Nanobody mutations against a UTRA domain-containing protein from Hyphomicrobiales

The binder, a 125-residue nanobody (VHH), covered a surface of this UTRA domain-containing protein made of short helices, the loops between them and a strand near the C-terminus. Every structure and every verdict on binding below came from computation, and none from experiment.

Target sequence: MPVEIDRPVAGDEVVLLERTTPQRYREWLIALTGGIEGVPAEIRNRIPAPEEELKTLLARMLPGDELWLARSRRFEPTALIGNRGIAVVRNGHAVWYRIGMHH

Starting nanobody: QVQLVETGGGLVQAGGSLRLSCAASGRTFSLYSMAWFRQAPGTEREFVALITRDGITFYADSVKGRFVISRDNDKNMAYLQMNSLKSEDTAIYYCGATRIPSYWLGYSPKVYDYWGQGTQVTVSS

Computed backbone of the complex, before any changes:
Amino acid sequence: MPVEIDRPVAGDEVVLLERTTPQRYREWLIALTGGIEGVPAEIRNRIPAPEEELKTLLARMLPGDELWLARSRRFEPTALIGNRGIAVVRNGHAVWYRIGMHH
Amino acid sequence: QVQLVETGGGLVQAGGSLRLSCAASGRTFSLYSMAWFRQAPGTEREFVALITRDGITFYADSVKGRFVISRDNDKNMAYLQMNSLKSEDTAIYYCGATRIPSYWLGYSPKVYDYWGQGTQVTVSS
């Protein structure tokens, strides 16, 4: 069954922030949501490996593709507009995007 | 697009029970994780319970053992059974929905795509 959490995007739909890895993306989300201490105790021992969590996104990558931290083009977090996430970048352009959080 | 509507709130005596319902409209309800949050006056919105699209459940420590979250994908419904209610459970209860797979961040409102308008629960002594 298809997982619709990874969506195809045109390169100008998101703004690329910085190259990343699954582990660094994990750390970025934790920092943005207030740290690991907020995770309920019953969840902490069951957090998947960063690569396992991104498995379907990683499966869309071709040789030469990169992972980038990214945000929505429309982005006004104090007005609760926009999102942040991770993109697959091919030949310098985002081709797939997964939202990690909303603002 | 998903629209969420909570029902089932009301006034109940301490020790009593209520069942909240969250009706979802829109396609692909089965792809969403569902959660309940609550907010009392003067406080921030607080995580209560989460049920993943695969049916795995997680609870805030303050409600574990008393509340049960469930879902019925055929009816596009999520439920929160609240037992052994206490006055500190008084709040507006909101349901939220997310397709974001990082369920371990589900305590944060920032990962929820859609919210209902809330339903009031008042627990009297």

Numbering runs sequentially along each chain, without an antibody scheme. The nanobody's CDR3 lay across the target's helices, loops and strand, while CDR2 and nearby framework met the stretch from Pro40 to Arg46. Each mutant was compared with the parent sequence, meaning the best design up to that point.

D113R, in CDR3, ranked higher than the starting nanobody. Asp113 had packed against and hydrogen-bonded to the target's His102, whereas the longer arginine reached the backbone of target Leu80. Binder Ser108 also gained a hydrogen bond to the target's Thr33 backbone, while other bonds were lost, so the benefit may have involved a resettling of the loop. The mutant became the parent sequence.

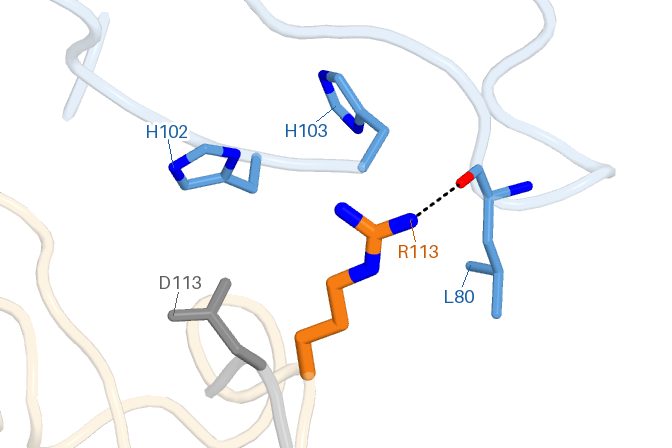
D113R near target Leu80, His102 and His103, with the old binder laid onto the new pose, the old side chain gray, the new one orange and target residues blue. In every panel, a dashed line is a polar contact in that particular model; the text goes by what most predictions agree on, which may be fewer bonds.

S102N, also in CDR3, was predicted to bind more weakly. Asparagine kept serine's hydrogen bond to the target's Glu53, but neighboring Pro101 lost contact with target Arg98. The larger side chain may have fitted less comfortably.

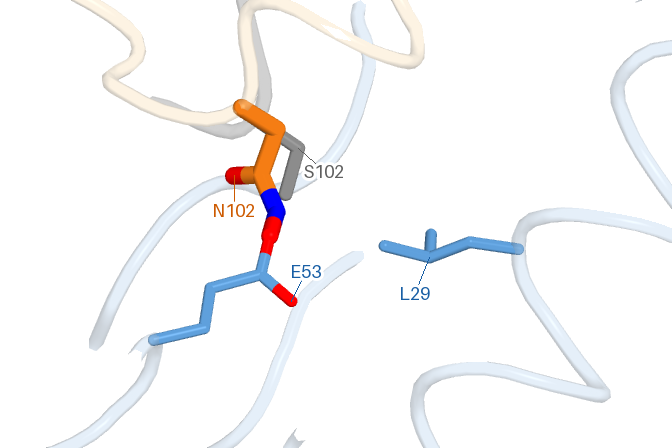
S102N with target Leu29 and Glu53.

The CDR3 pair W104Y and Y107F ranked far lower. Trp104 had lain against the target's Arg26, Ile30, Ile43 and Ile47 and hydrogen-bonded to Glu53, while Tyr107 had covered Gly38 to Pro40 and Ile43. The mutant could not be docked reliably, and this result alone could not separate the two mutations.

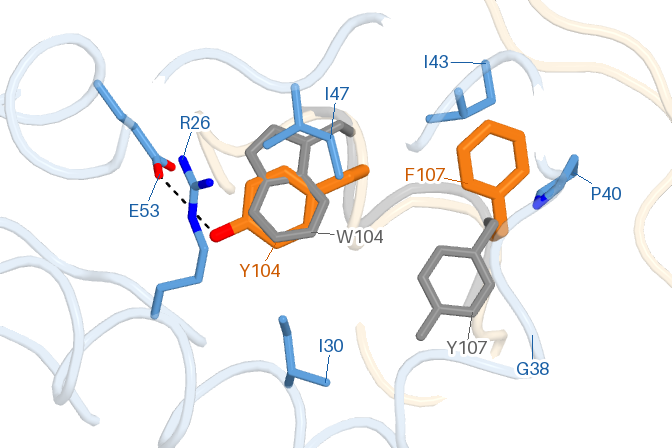
W104Y and Y107F with target Arg26, Ile30, Gly38, Pro40, Ile43, Ile47 and Glu53.

Y107F alone left the ranking essentially unchanged. Phenylalanine stayed on the target's Val39 and Pro40, trading Gly38 and Ile43 for Ile36. The hydroxyl thus appeared dispensable, which pointed to W104Y as the likelier problem in the double mutant. The parent sequence was kept.

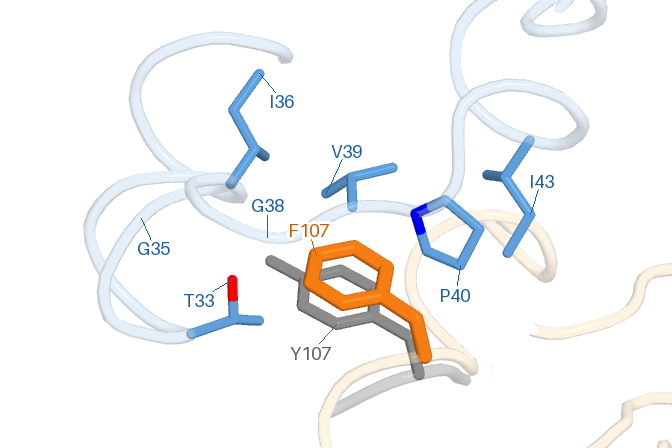
Y107F with target Thr33, Gly35, Ile36, Gly38, Val39, Pro40 and Ile43.

With F58N in CDR2, predicted binding was much weaker. Phe58 had rested on the target's Ile43 and Arg46, and the mutant had no dependable placement. A small polar amide was probably a poor substitute for a ring against these largely aliphatic side chains.

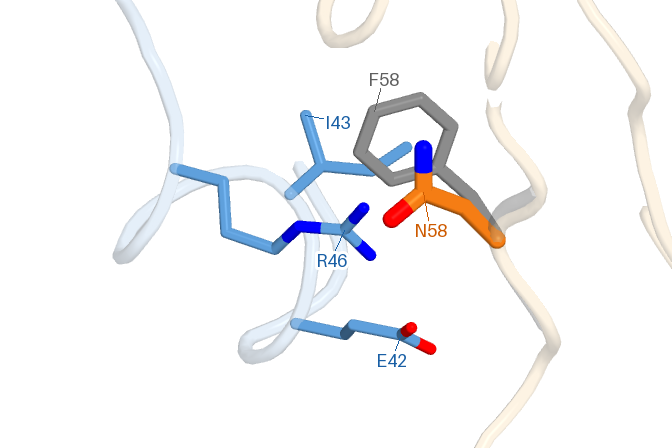
F58N, laid onto the earlier design's pose, with target Glu42, Ile43 and Arg46.

P101M, in CDR3, ranked lower. Proline had touched the target's Ile5, Arg98 and Ile99, and methionine kept only Ile5. Losing the strand contacts, and perhaps proline's stiffening of the loop, could account for the drop.

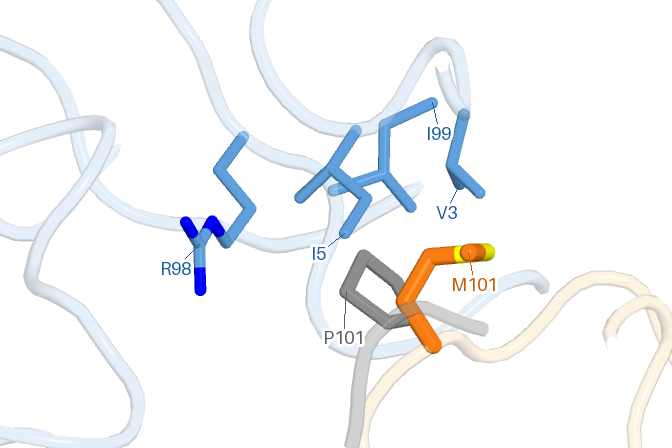
P101M with target Val3, Ile5, Arg98 and Ile99.

Together, S108F and V111Y in CDR3 weakened predicted binding. Phe108 spread over the target's Thr33, Ile36 and Val39 but gave up serine's hydrogen bond to the Thr33 backbone. Tyr111 met target Met101, where valine had met Thr33. Binder Thr57 also lost its backbone bond to target Arg46. The added bulk apparently did not repay these losses, though neither mutation could be singled out.

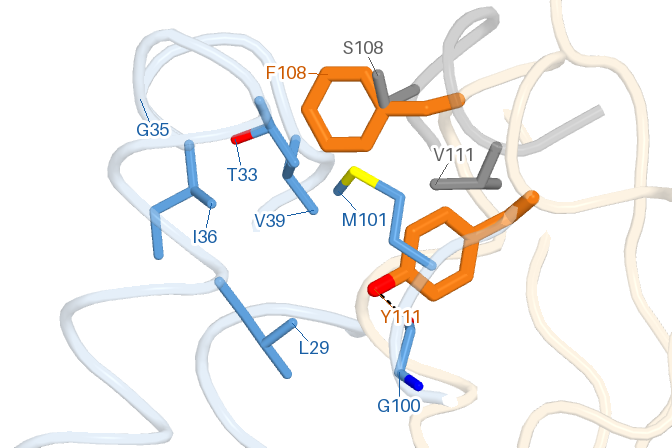
S108F and V111Y with target Leu29, Thr33, Gly35, Ile36, Val39, Gly100 and Met101.

W104I ranked far below the parent sequence. Isoleucine still touched the target's Ile30 and Ile47 and added Val39, but lost tryptophan's contacts with Arg26, Ile43 and Glu53, including the hydrogen bond. Taken with the W104Y pair, this suggested that the site needed the broad indole ring with its NH donor, and that hydrophobicity alone was not enough.

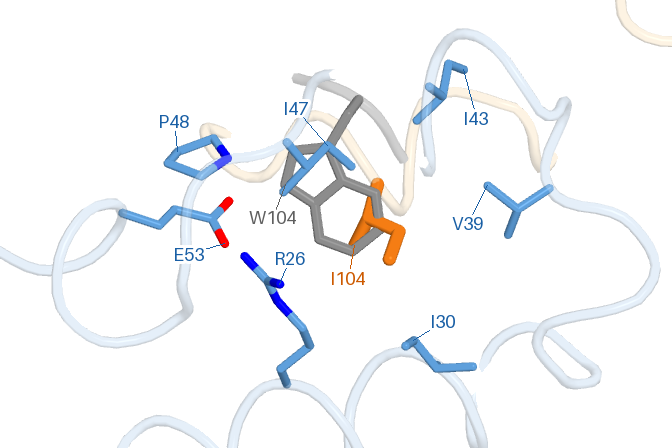
W104I with target Arg26, Ile30, Val39, Ile43, Ile47, Pro48 and Glu53.

S102I combined with the reversion R113D was predicted to bind much more weakly. The mutations removed the side chains that had bonded to the target's Glu53 and Leu80 backbone, and no credible complex emerged. Aspartate had already ranked below arginine at 113, but the share owed to each change was unclear.

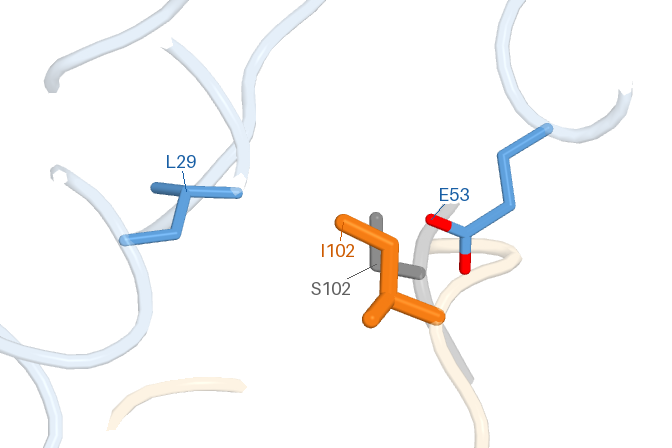
S102I with target Leu29 and Glu53.

The conservative mutation V111I ranked lower. Valine had sat against the target's Thr33, while isoleucine only grazed Gly100 and His102. Binder Thr57 again lost its bond to target Arg46. Both larger residues tried at 111 left Thr33, hinting that there was little spare room.

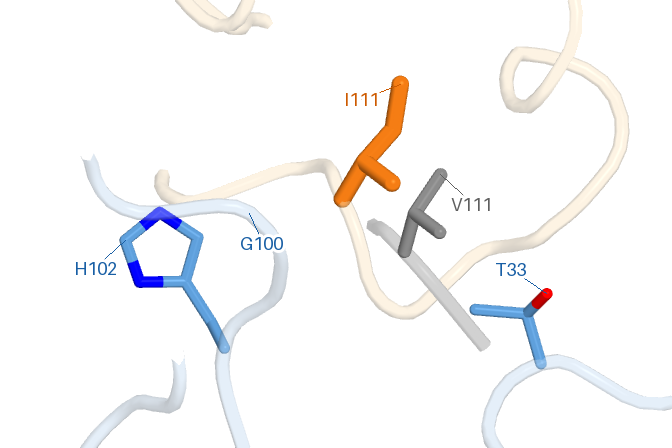
V111I with target Thr33, Gly100 and His102.

D54G in CDR2 together with S108R in CDR3 was predicted to bind more tightly. Neither aspartate nor glycine at 54 made lasting contact with the target. Arg108 kept serine's hydrogen bond to the target's Thr33 backbone and added one to Gly34, while binder Trp104 and Tyr107 gained contacts with target Ile36. Arginine's several donors suit a loop's exposed carbonyls, but an indirect effect of D54G could not be excluded. Both mutations entered the parent sequence.

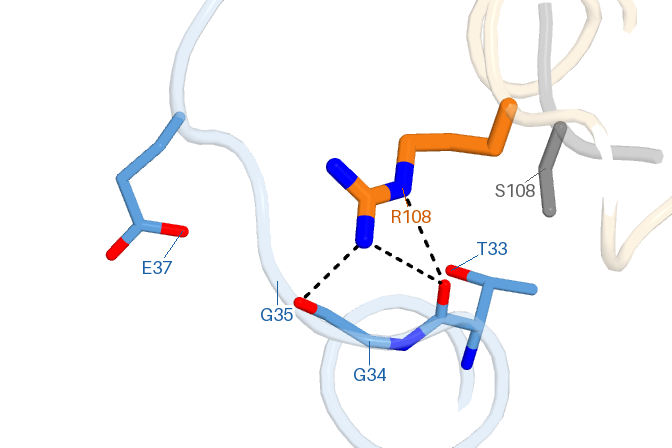
S108R with target Thr33, Gly34, Gly35 and Glu37.

S102I on its own ranked far lower. Isoleucine leaned on the target's Leu29 but could not replace serine's hydrogen bond to Glu53. Since asparagine had kept that bond and cost less, the position seemed to need both a donor and a small side chain.

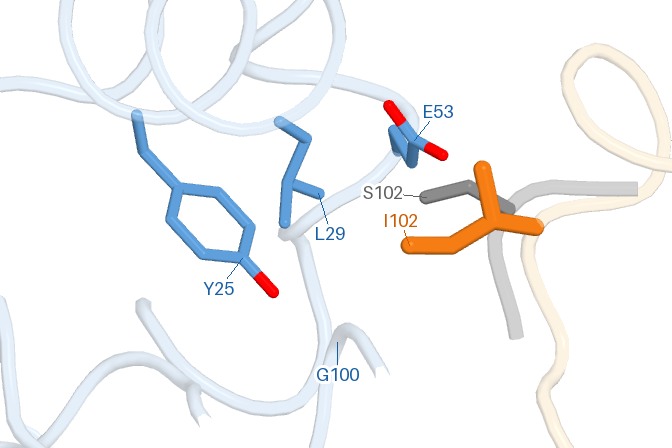
S102I with target Tyr25, Leu29, Glu53 and Gly100.

For F58W, the prediction was much weaker binding. Tryptophan retained phenylalanine's contacts with the target's Ile43 and Arg46 but lost Glu42. In CDR3, Trp104 and Lys110 let go of target Ile36 and Met101, respectively. The bigger ring may have shifted the nanobody, although these changes did not fully explain so large a drop.

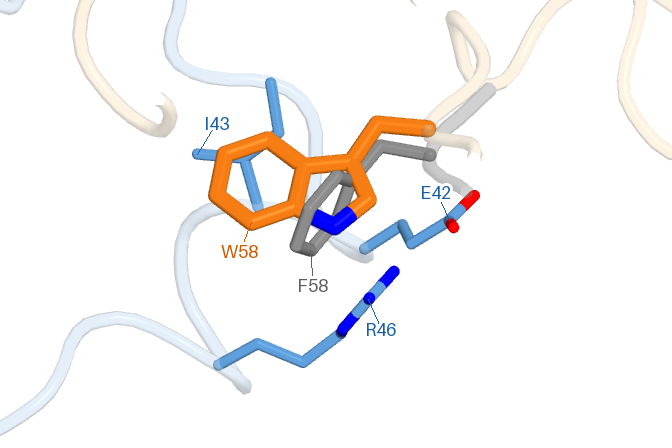
F58W with target Glu42, Ile43 and Arg46.

Y107R fell far in the ranking. In this parent sequence, tyrosine had hydrogen-bonded to the backbone of the target's Gly35 and Ile36 and covered Gly38 to Pro40 and Ile43. With arginine, the binding mode was too uncertain to read. A flexible, charged chain presumably suited this nonpolar patch less than a flat ring did.

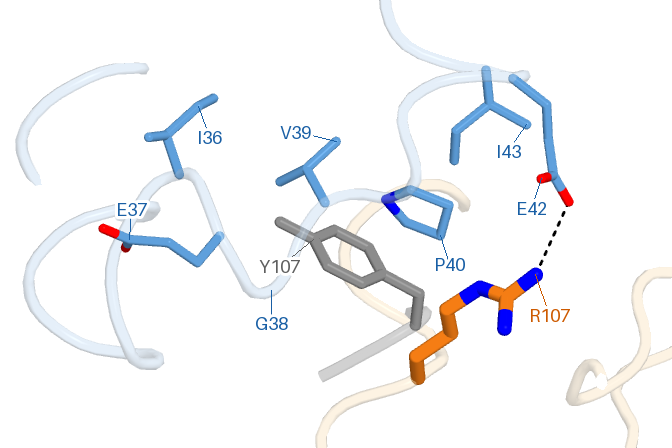
Y107R with target Ile36, Glu37, Gly38, Val39, Pro40, Glu42 and Ile43.

T57L in CDR2, paired with Y103P in CDR3, was predicted to bind far more weakly. Leu57 preserved threonine's backbone hydrogen bond to the target's Arg46. Pro103 lost tyrosine's bond to the Arg46 backbone and found no stable contact of its own. Proline may also have distorted the loop between Ser102 and Trp104, but neither mutation was tested alone.

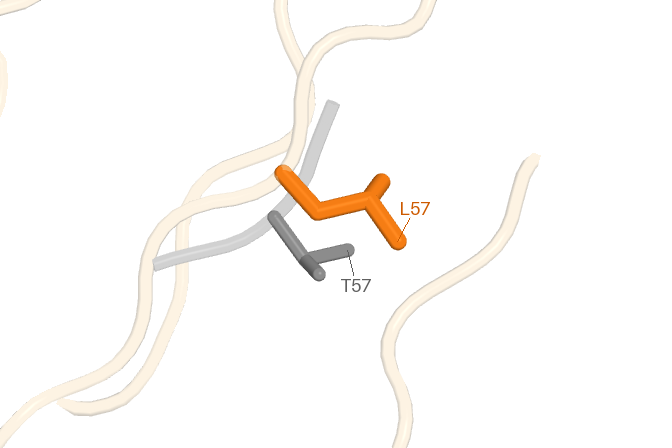
T57L, with no target residue close enough to be drawn.

F58V ranked lower. Of phenylalanine's partners on the target, Glu42, Ile43 and Arg46, valine reached only Ile43. New bonds from binder Tyr107 and Arg108 to the target's Glu37 backbone did not make up the difference. Valine was less costly than asparagine or tryptophan had been, suggesting that both nonpolar character and size mattered.

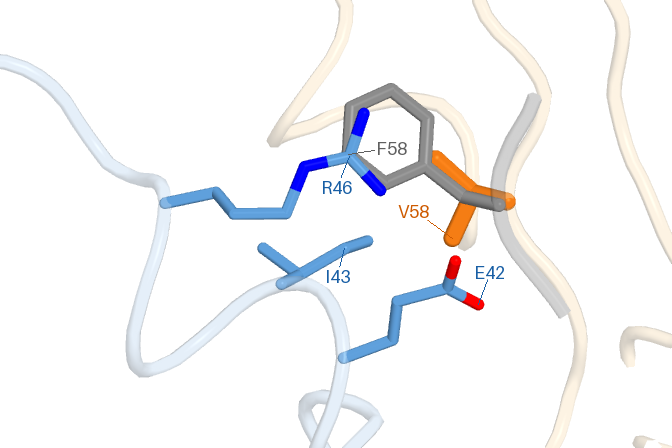
F58V with target Glu42, Ile43 and Arg46.

Y107F, now made in the parent sequence carrying Gly54 and Arg108, ranked higher. Phenylalanine gave up tyrosine's two hydrogen bonds to the target backbone and its Ile43 contact, kept Gly38 to Pro40, and packed against Ile36. Binder Leu105 moved from target Thr33 to Ile30. Nonpolar packing may have outweighed the lost bonds, but the contacts did not clearly show why the same mutation had been neutral earlier. It was carried forward.

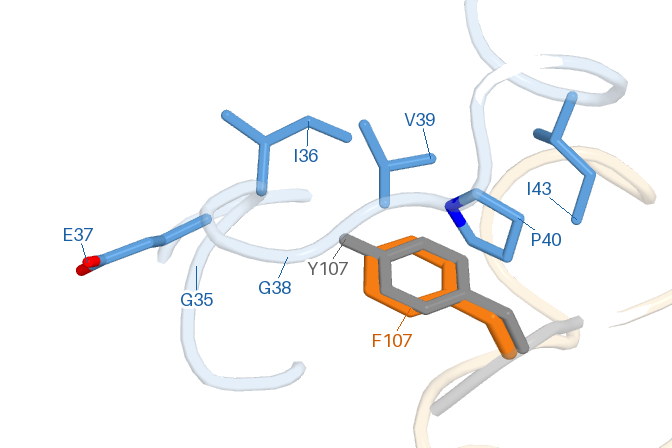
Y107F with target Gly35, Ile36, Glu37, Gly38, Val39, Pro40 and Ile43.

That mutant was the best design overall. With D54G, Y107F, S108R and D113R, it ranked far higher than the starting nanobody, and its interface was predicted with confidence.

Final nanobody: QVQLVETGGGLVQAGGSLRLSCAASGRTFSLYSMAWFRQAPGTEREFVALITRGGITFYADSVKGRFVISRDNDKNMAYLQMNSLKSEDTAIYYCGATRIPSYWLGFRPKVYRYWGQGTQVTVSS

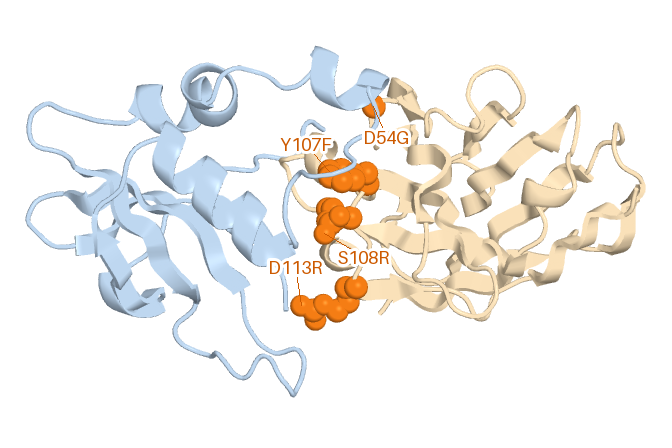
The final complex, with the target pale blue, the binder pale orange and side chains that differ from the start as orange spheres.

The predictions favored a binder with three aromatic anchors: Trp104 among the target's Ile30, Ile36 and Ile47 and bonded to Glu53, Phe107 on the loop from Ile36 to Pro40, and Phe58 across Glu42, Ile43 and Arg46. Around these they favored compact binder residues, with Ser102 donating to target Glu53, Pro101 against Ile5 and Arg98, and Val111 on Thr33. Arginine was preferred where it could reach target backbone, at 113, which ended up bonded to His103, and probably at 108, beside Gly34 and Gly35, though that gain was shared with D54G. The predictions disfavored shrinking Trp104, making Phe58 smaller, larger or polar, placing arginine at 107, and enlarging residues 101, 102 or 111.